# Side chains at the interface of a minibinder and a thioesterase domain

The target was a thioesterase domain-containing protein from Alphaproteobacteria: MDNKKTNTDFLDNGYSIPYPEDPFEMNSGPFYVGEGNNGETIVSLEVTRTQCNSGLVAHGGLLMTLADLAVCHEAIKNLENVRALTVSLTANFLKPADEGTLLKAFPKINHRTKRTAFMEAYILADEEKVFTCTSVIRLISSA

The starting design was a 70-residue helical minibinder: GLTEAERQDMRRFYQQNPDIFSTVFAADPDYGSLSDEAALEAVLNEETEEADDAIDDIMDAVFRRYFFGQ

The predicted pose of the binder on its target:
Amino acid sequence: MDNKKTNTDFLDNGYSIPYPEDPFEMNSGPFYVGEGNNGETIVSLEVTRTQCNSGLVAHGGLLMTLADLAVCHEAIKNLENVRALTVSLTANFLKPADEGTLLKAFPKINHRTKRTAFMEAYILADEEKVFTCTSVIRLISSA
Amino acid sequence: GLTEAERQDMRRFYQQNPDIFSTVFAADPDYGSLSDEAALEAVLNEETEEADDAIDDIMDAVFRRYFFGQ
């Protein structure tokens, strides 16, 4: 219902669901990956009621899940047969994001070794920065 | 290289898991003669393959403990 309508809006605008087999991401989201005007990765969703805390703002756990997806995806999107495992994620919650707000997460690789990626991300609610994080991601070869 | 925020993340990770770091550093041919704190600072501030390899050895040991109780 709401997910079908939301899926159509994002899918018609060049976004996609990156990991439809992930039960947590599908249940807590879905989250949509696309690109900005300069080719930067963006992970997006519109906040629904079930994603809010009792104060009717986006739950801190939703923001953490969005950020985690964003850094993991960015760490591996150009690698073949590699999975990402979050080892740490350190977050700052800066401002609330109301129900119905469009969230956009912008991940970045700061440093990559053979098996580790050091990531950062921020989240905009509409045009307001509401969240920042750093993260350490283990890169797991499946070949 | 690492940002200062990421260096701080690794230092907190060390404080929470000093035995993992100590084990990896003790076996490392480049860092094994240093104190753990000196080895950590060298690894976090160097932009070398040796430092990256040490980071990877640490993360492998963390992964092993997290998933296999080692």

The site was a set of target strands carrying L85, V87, N110, T116, F118 and R138, together with a loop formed by T113, K114 and R115. The binder's N-terminus and helix 1 lay near target N110 and F118, while helix 4 ran from the loop toward target L85. Every residue numbered above 70 here belongs to the target.

All structures and binding outcomes described here were computed, and none came from an assay. Each round made one or more replacements in the working design, the best-ranked sequence up to that point.

## Helix 4 against the strands

The first round made I55L, at a binder isoleucine that rested against target T113, T116 and F118. Predicted affinity was about the same, and I55 stayed. Leucine touched only F118, and some packing farther along helix 4 disappeared, but the ranking did not reflect these losses.

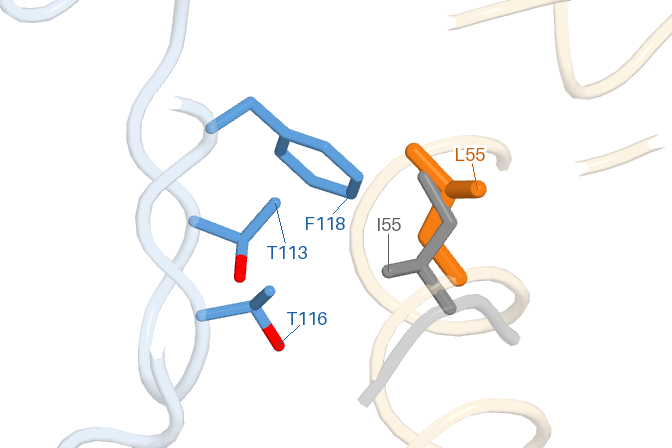
I55L, with the old side chain in gray, the new one in orange, and target T113, T116 and F118 in blue. Only one of the repeated predictions is pictured each time, with dashes for its possible hydrogen bonds; the discussion ignores those that don't recur across predictions.

Next came Y66Q, replacing a helix 4 tyrosine that had no consistent contact with the target. The design ranked far better and became the working design. Glutamine formed a hydrogen bond to the backbone of target V87, although I55 and M59 lost touch with target T116. Its amide probably satisfied an exposed backbone group on the strand, anchoring this end of the helix.

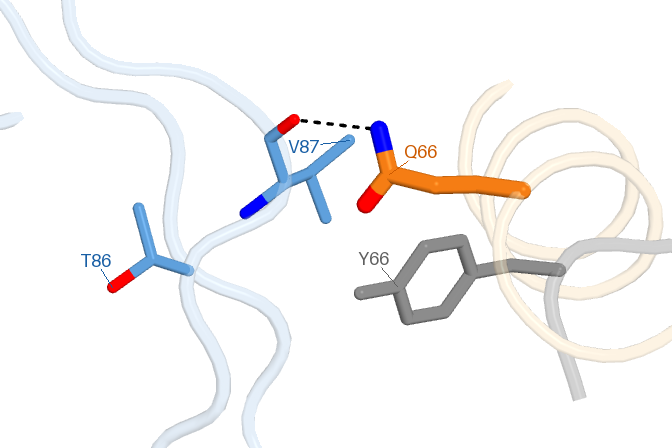
Y66Q beside target T86 and V87.

Q66L then exchanged that glutamine, with its bond to target V87, for leucine. This was predicted to weaken binding greatly, so Q66 was kept. Leucine found no lasting partner, and binder F13 lost contact with target V136. Since neither tyrosine nor leucine engaged the strand, the position seemed to need a polar group with the right reach.

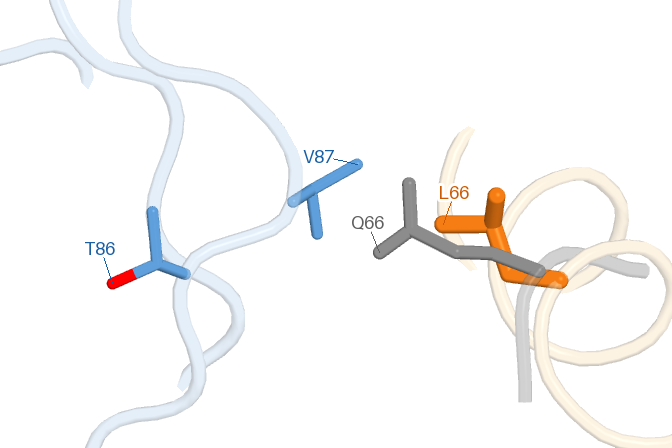
Q66L beside target T86 and V87.

## Helix 1 and the central surface

One round combined F13L, G32S and M59I. In helix 1, F13 had touched target V87, S88 and V136; G32 sat in a loop without a target partner; and M59 in helix 4 lay against V87. Predicted affinity was higher, and all three were carried forward. L13 only grazed V87 and S32 remained unengaged, while I59 met target T116 and V136, and I55 regained T116. The branched isoleucine may have fitted this surface better, but no replacement was tested alone.

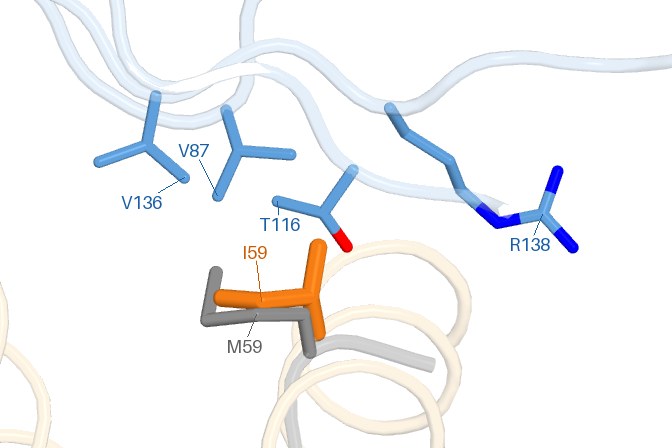
M59I among target V87, T116, V136 and R138.

E6N replaced a helix 1 glutamate that hydrogen-bonded to target N110, leaned on F118 and sat near the like charge of E120. The design ranked better, and N6 joined the working design. Asparagine kept the N110 and F118 contacts and added a hydrogen bond to the backbone of target M119, while binder G1 gained a backbone-to-backbone bond with N110. A shorter, neutral amide probably relieved repulsion while suiting the strand's backbone.

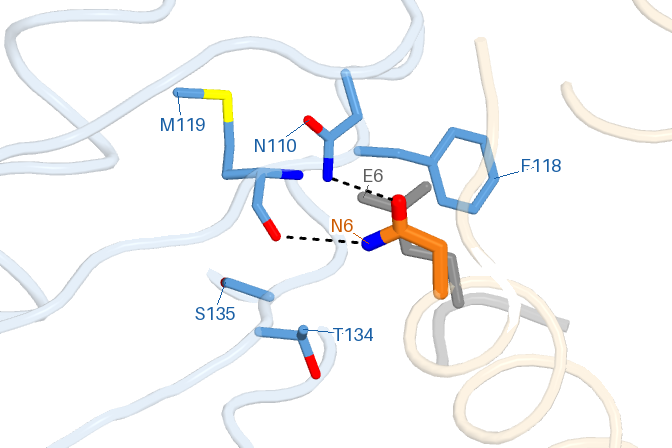
E6N with target N110, F118 and M119.

## Around the target's basic loop

T3Y, D52G and D53E were made together. Near the N-terminus, T3 had brushed target N110 and E120. In helix 4, D52 had hydrogen-bonded to target H111 and touched T113, while D53 only skimmed K114. The predicted effect was negative, and none was kept. Y3 lay against N110 and E53 just reached target R115, but the H111 bond and G1's backbone bond were gone. Glycine may have cost both a polar contact and helix stability, though its share was not isolated.

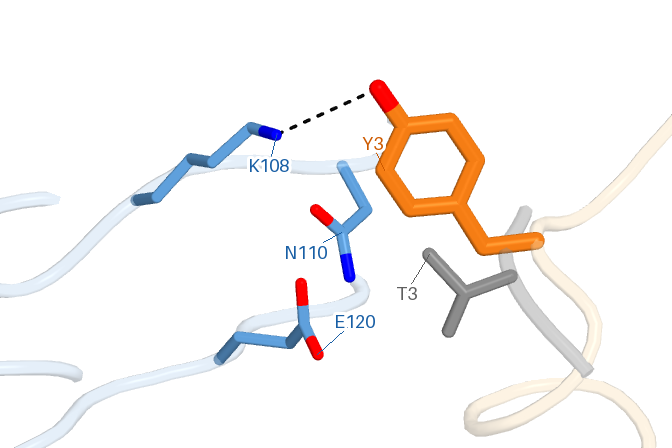
T3Y near target K108, N110 and E120.

D57Q removed the charge from a helix 4 aspartate that formed a salt bridge with target R115. The ranking hardly moved, leaving D57 in place. Glutamine made only glancing contact with R115, and the bridge from binder E49 to target K114 also went. Such pairs may contribute little when water competes for both charges.

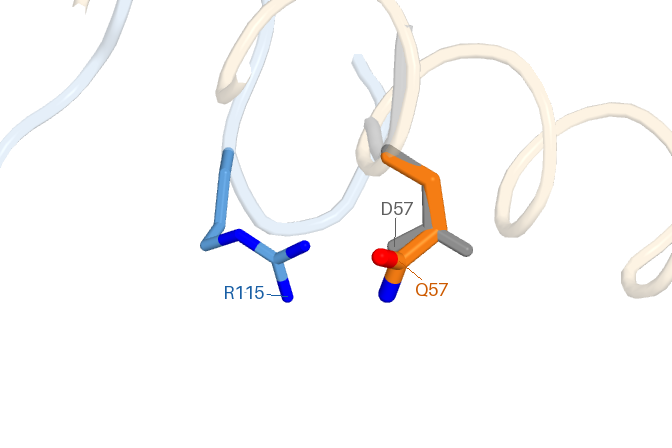
D57Q next to target R115.

The next combination was M10W, D56T and F67Y. M10 had rested on target F118, and F67 had no regular partner. D56 had hydrogen-bonded to target T113 and T116 and to the backbone of R115 and T116. The set was expected to hurt binding and was dropped. W10 still met F118, and Y67 bonded to the backbone of target T86, but T56 merely touched R115. Losing the aspartate's network plausibly outweighed the gains.

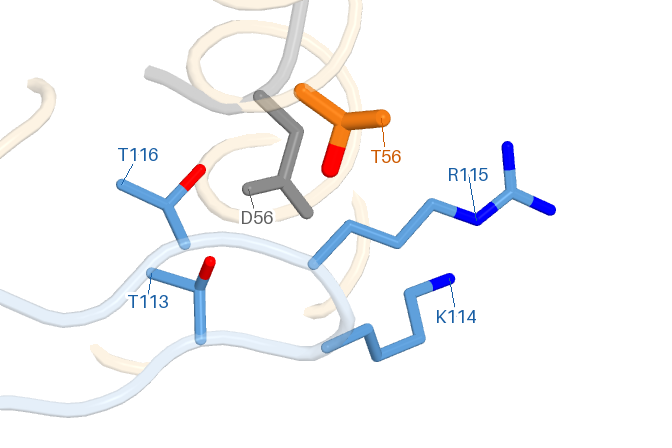
D56T at target T113, K114, R115 and T116.

## The hydrophobic patches

M10V, I59W and F63V changed three nonpolar residues. M10 had contacted target F118; I59 had sat against T116, V136 and R138; and F63 had covered L85, R138 and I140. Predicted affinity was far lower, so the working design stood. V10 kept F118, W59 met V87, T116 and V136, and V63 fell short of I140. Binder Q66 also lost its backbone bond, suggesting that the redistributed bulk unseated this end of helix 4.

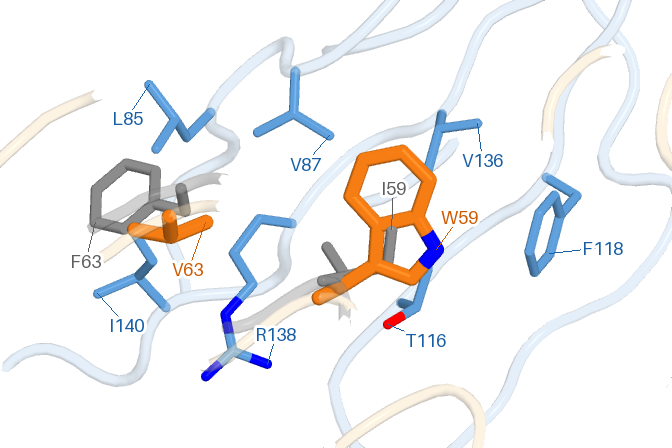
I59W and F63V against target L85, V87, V136, R138 and I140.

L2N put an amide in place of the N-terminal leucine that nestled against target H111 and F118. It ranked worse, and L2 was retained. Asparagine touched F118 alone. Leucine's larger, nonpolar side chain was probably a better cover for the two rings.

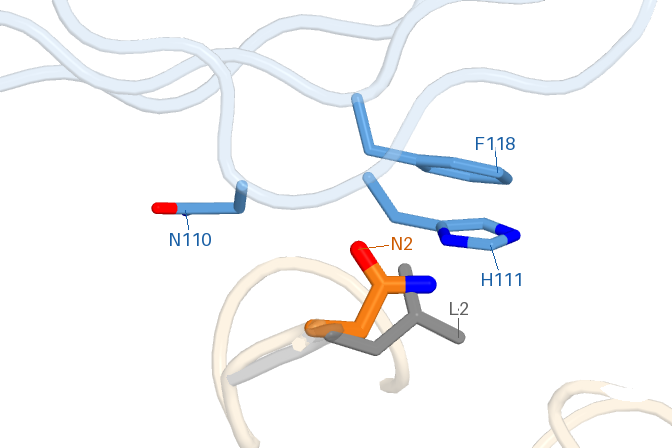
L2N beside target N110, H111 and F118.

G1H, N6Y and I59T followed. G1 had paired with the backbone of target N110, N6 had bonded to N110 and the M119 backbone, and I59 had touched T116, V136 and R138. Together they were predicted to weaken binding and were set aside. H1 had no stable contact, Y6 lay against target H111 and F118 without asparagine's hydrogen bonds, and T59 bonded to T116 but left V136 and R138. Either the lost polar pairing or the reduced packing could have been responsible.

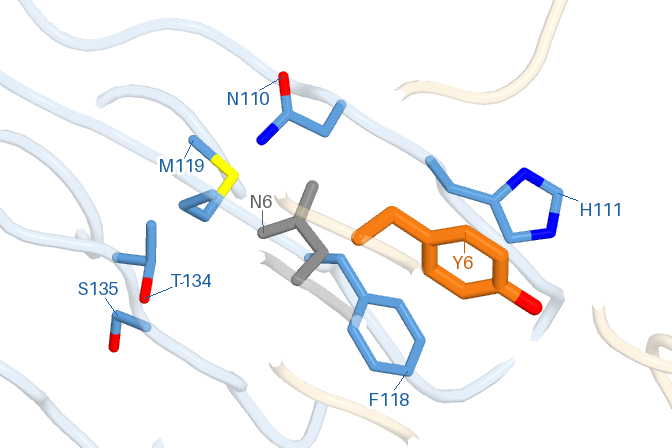
N6Y with target N110, H111, F118 and M119.

## The margins and the early turns of helix 4

T23E placed a charge on helix 2, where threonine had no persistent target contact. The predicted effect was neutral, and T23 remained. Glutamate did not engage the target either, and a salt bridge that appeared between binder D53 and target K114 brought no evident benefit.

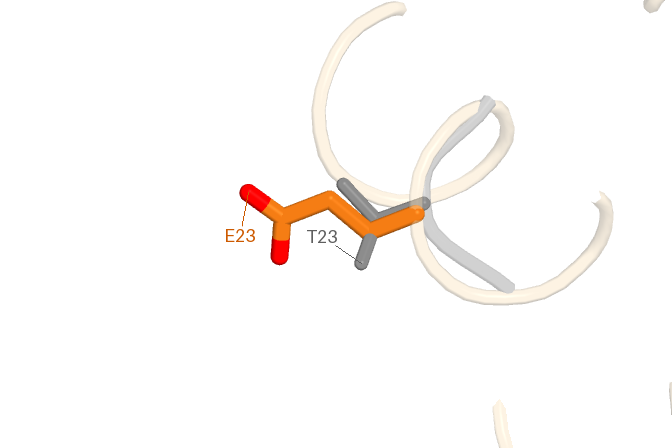
T23E, with no target residue near enough to draw.

N6D, D52P and I55T altered both contacting helices. N6 had bonded to target N110 and M119, D52 had bonded to H111, and I55 had rested on T116 and F118. The design ranked far worse and was discarded. The binder was modelled in a different pose, with D6 and T55 disengaged and P52 against target V82, K114, L139 and I140. Proline can disrupt a helix, aspartate may have restored repulsion from target E120, and threonine offered less nonpolar surface, but these effects could not be separated.

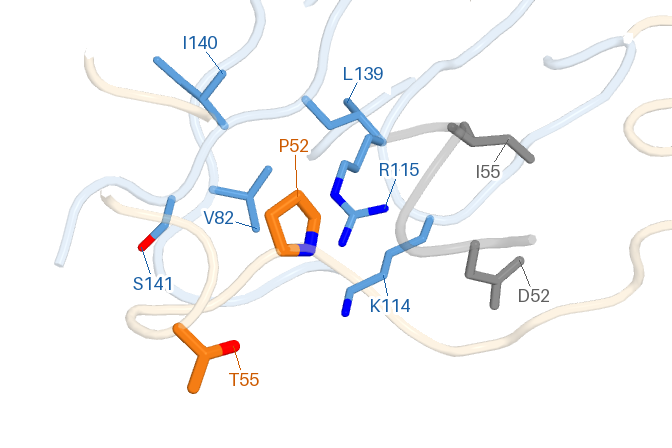
D52P and I55T, with the old binder laid onto the new pose, near target V82, K114, L139 and I140.

Another round joined L2M, T3Y and D52K. L2 had touched target H111 and F118, T3 had grazed N110 and E120, and D52 had contacted H111 and T113. Predicted affinity was lower, and nothing was carried forward. M2 kept only F118, Y3 met N110, and K52 touched T113 without bonding to H111. G1's backbone bond vanished, as in the earlier set containing T3Y. Both sets also replaced D52, so either position might have contributed.

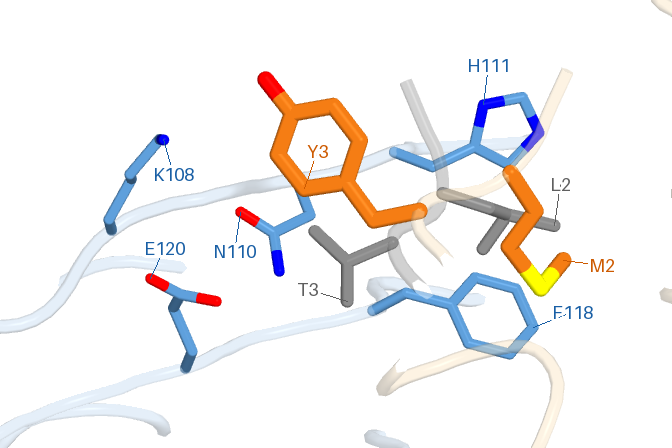
L2M and T3Y near target N110, H111 and F118.

G1E added a side chain to the first residue, whose backbone bonded to that of target N110. The design ranked about the same, and glycine stayed. Glutamate preserved the bond, which presumably depended little on having this side chain.

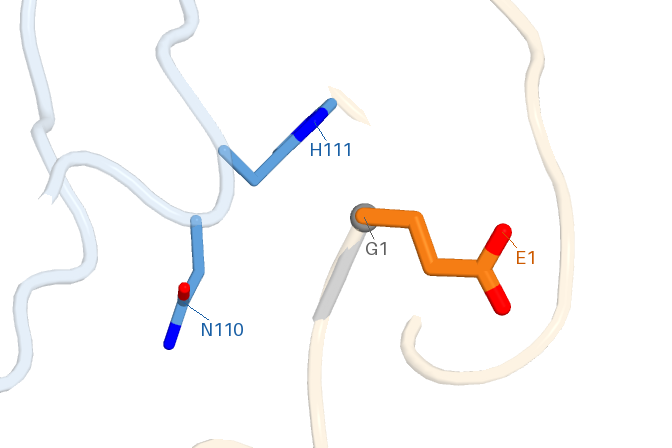
G1E beside target N110 and H111.

D28N neutralized a binder loop residue with no regular target partner. Predicted binding was essentially unchanged, and D28 was kept. Asparagine was equally unengaged, which likely explained the indifference.

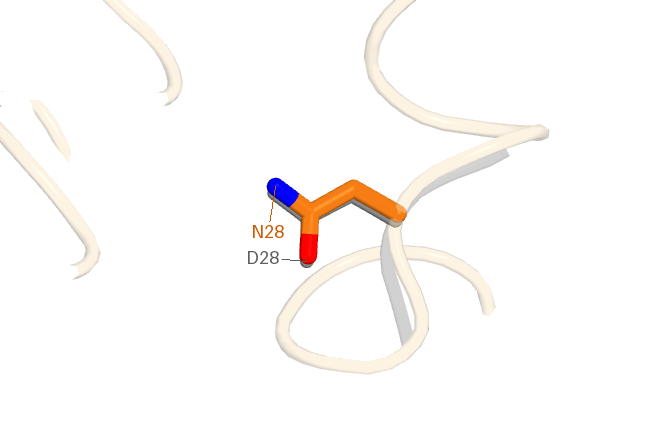
D28N, with no target residue close enough to show.

## Helix 4 beside the target's arginines

I59W, D60N and F63M surrounded target R138. I59 had touched it along with T116 and V136, D60 had formed a salt bridge to it, and F63 had spanned L85, R138 and I140. The predicted effect was strongly negative, and the set was rejected. W59 met V87 and V136, N60 hydrogen-bonded to R138, and M63 reached V87 but lost I140. Q66 again lost its backbone bond. Tryptophan may have been too bulky, although both sets containing it also removed F63.

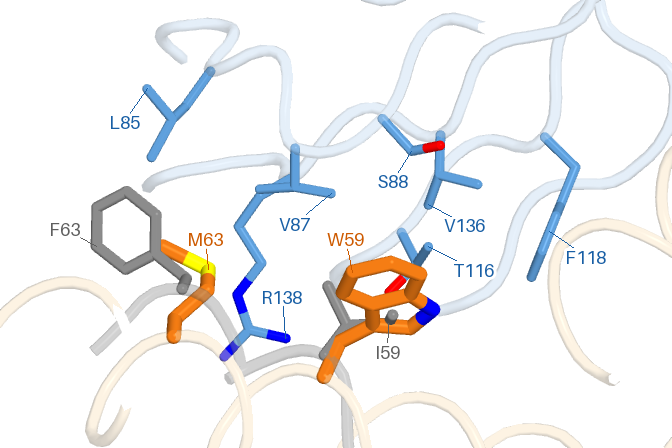
I59W and F63M among target L85, V87, V136 and R138.

D56Q lengthened and neutralized the aspartate that bonded to target T113, T116 and the backbone of R115 and T116. This single replacement was predicted to weaken binding greatly, so D56 stayed. Glutamine still bonded to T113 and to the K114 and R115 backbone, but no longer to T116, which binder I55 also stopped touching. As the threonine variant had hinted, this turn probably favored a short carboxylate able to accept hydrogen bonds from hydroxyls and backbone amides together.

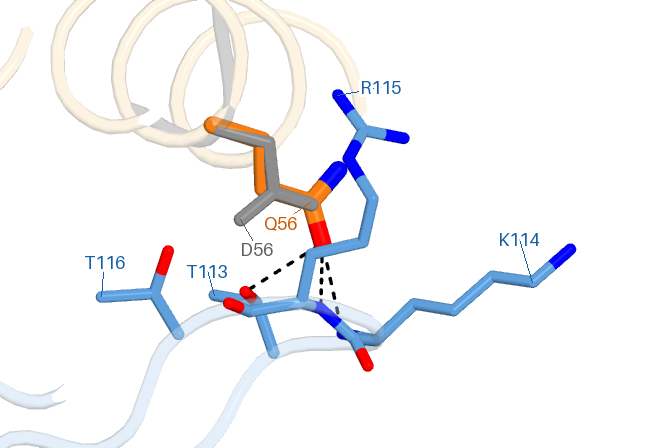
D56Q at target T113, K114, R115 and T116.

## The whole interface

The best design carried E6N, F13L, G32S, M59I and Y66Q. It ranked far better than the start, and its interface was predicted with confidence.

Its sequence was: GLTEANRQDMRRLYQQNPDIFSTVFAADPDYSSLSDEAALEAVLNEETEEADDAIDDIIDAVFRRQFFGQ

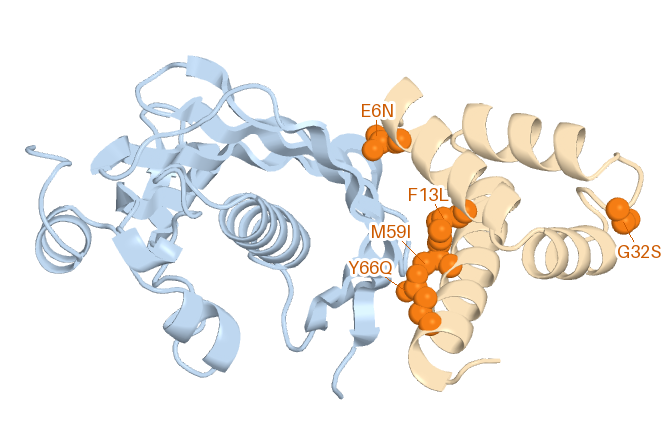
The final complex, with the target in pale blue, the binder in pale orange and side chains that differ from the start as orange spheres.

Against this target, the predictions favored polar side chains placed to reach the backbone. The clearest cases were aspartate at binder position 56, in the turn from target T113 to T116, and glutamine at 66, beside target V87. Neutral asparagine at 6 was preferred to glutamate near target E120.

Around these anchors, they favored fitted nonpolar residues: leucine at 2 over target H111 and F118 and, on evidence from combined replacements only, isoleucine at 59 and phenylalanine at 63. Similarly indirect evidence supported aspartate at 52. Position 55 accepted isoleucine or leucine, and the single charge changes at 1, 23, 28 and 57 mattered little.

The predictions argued against leucine or tyrosine at 66, glutamine at 56 and asparagine at 2. They also disfavored combinations that put glycine, proline or lysine at 52, or tryptophan at 59 alongside a smaller residue at 63.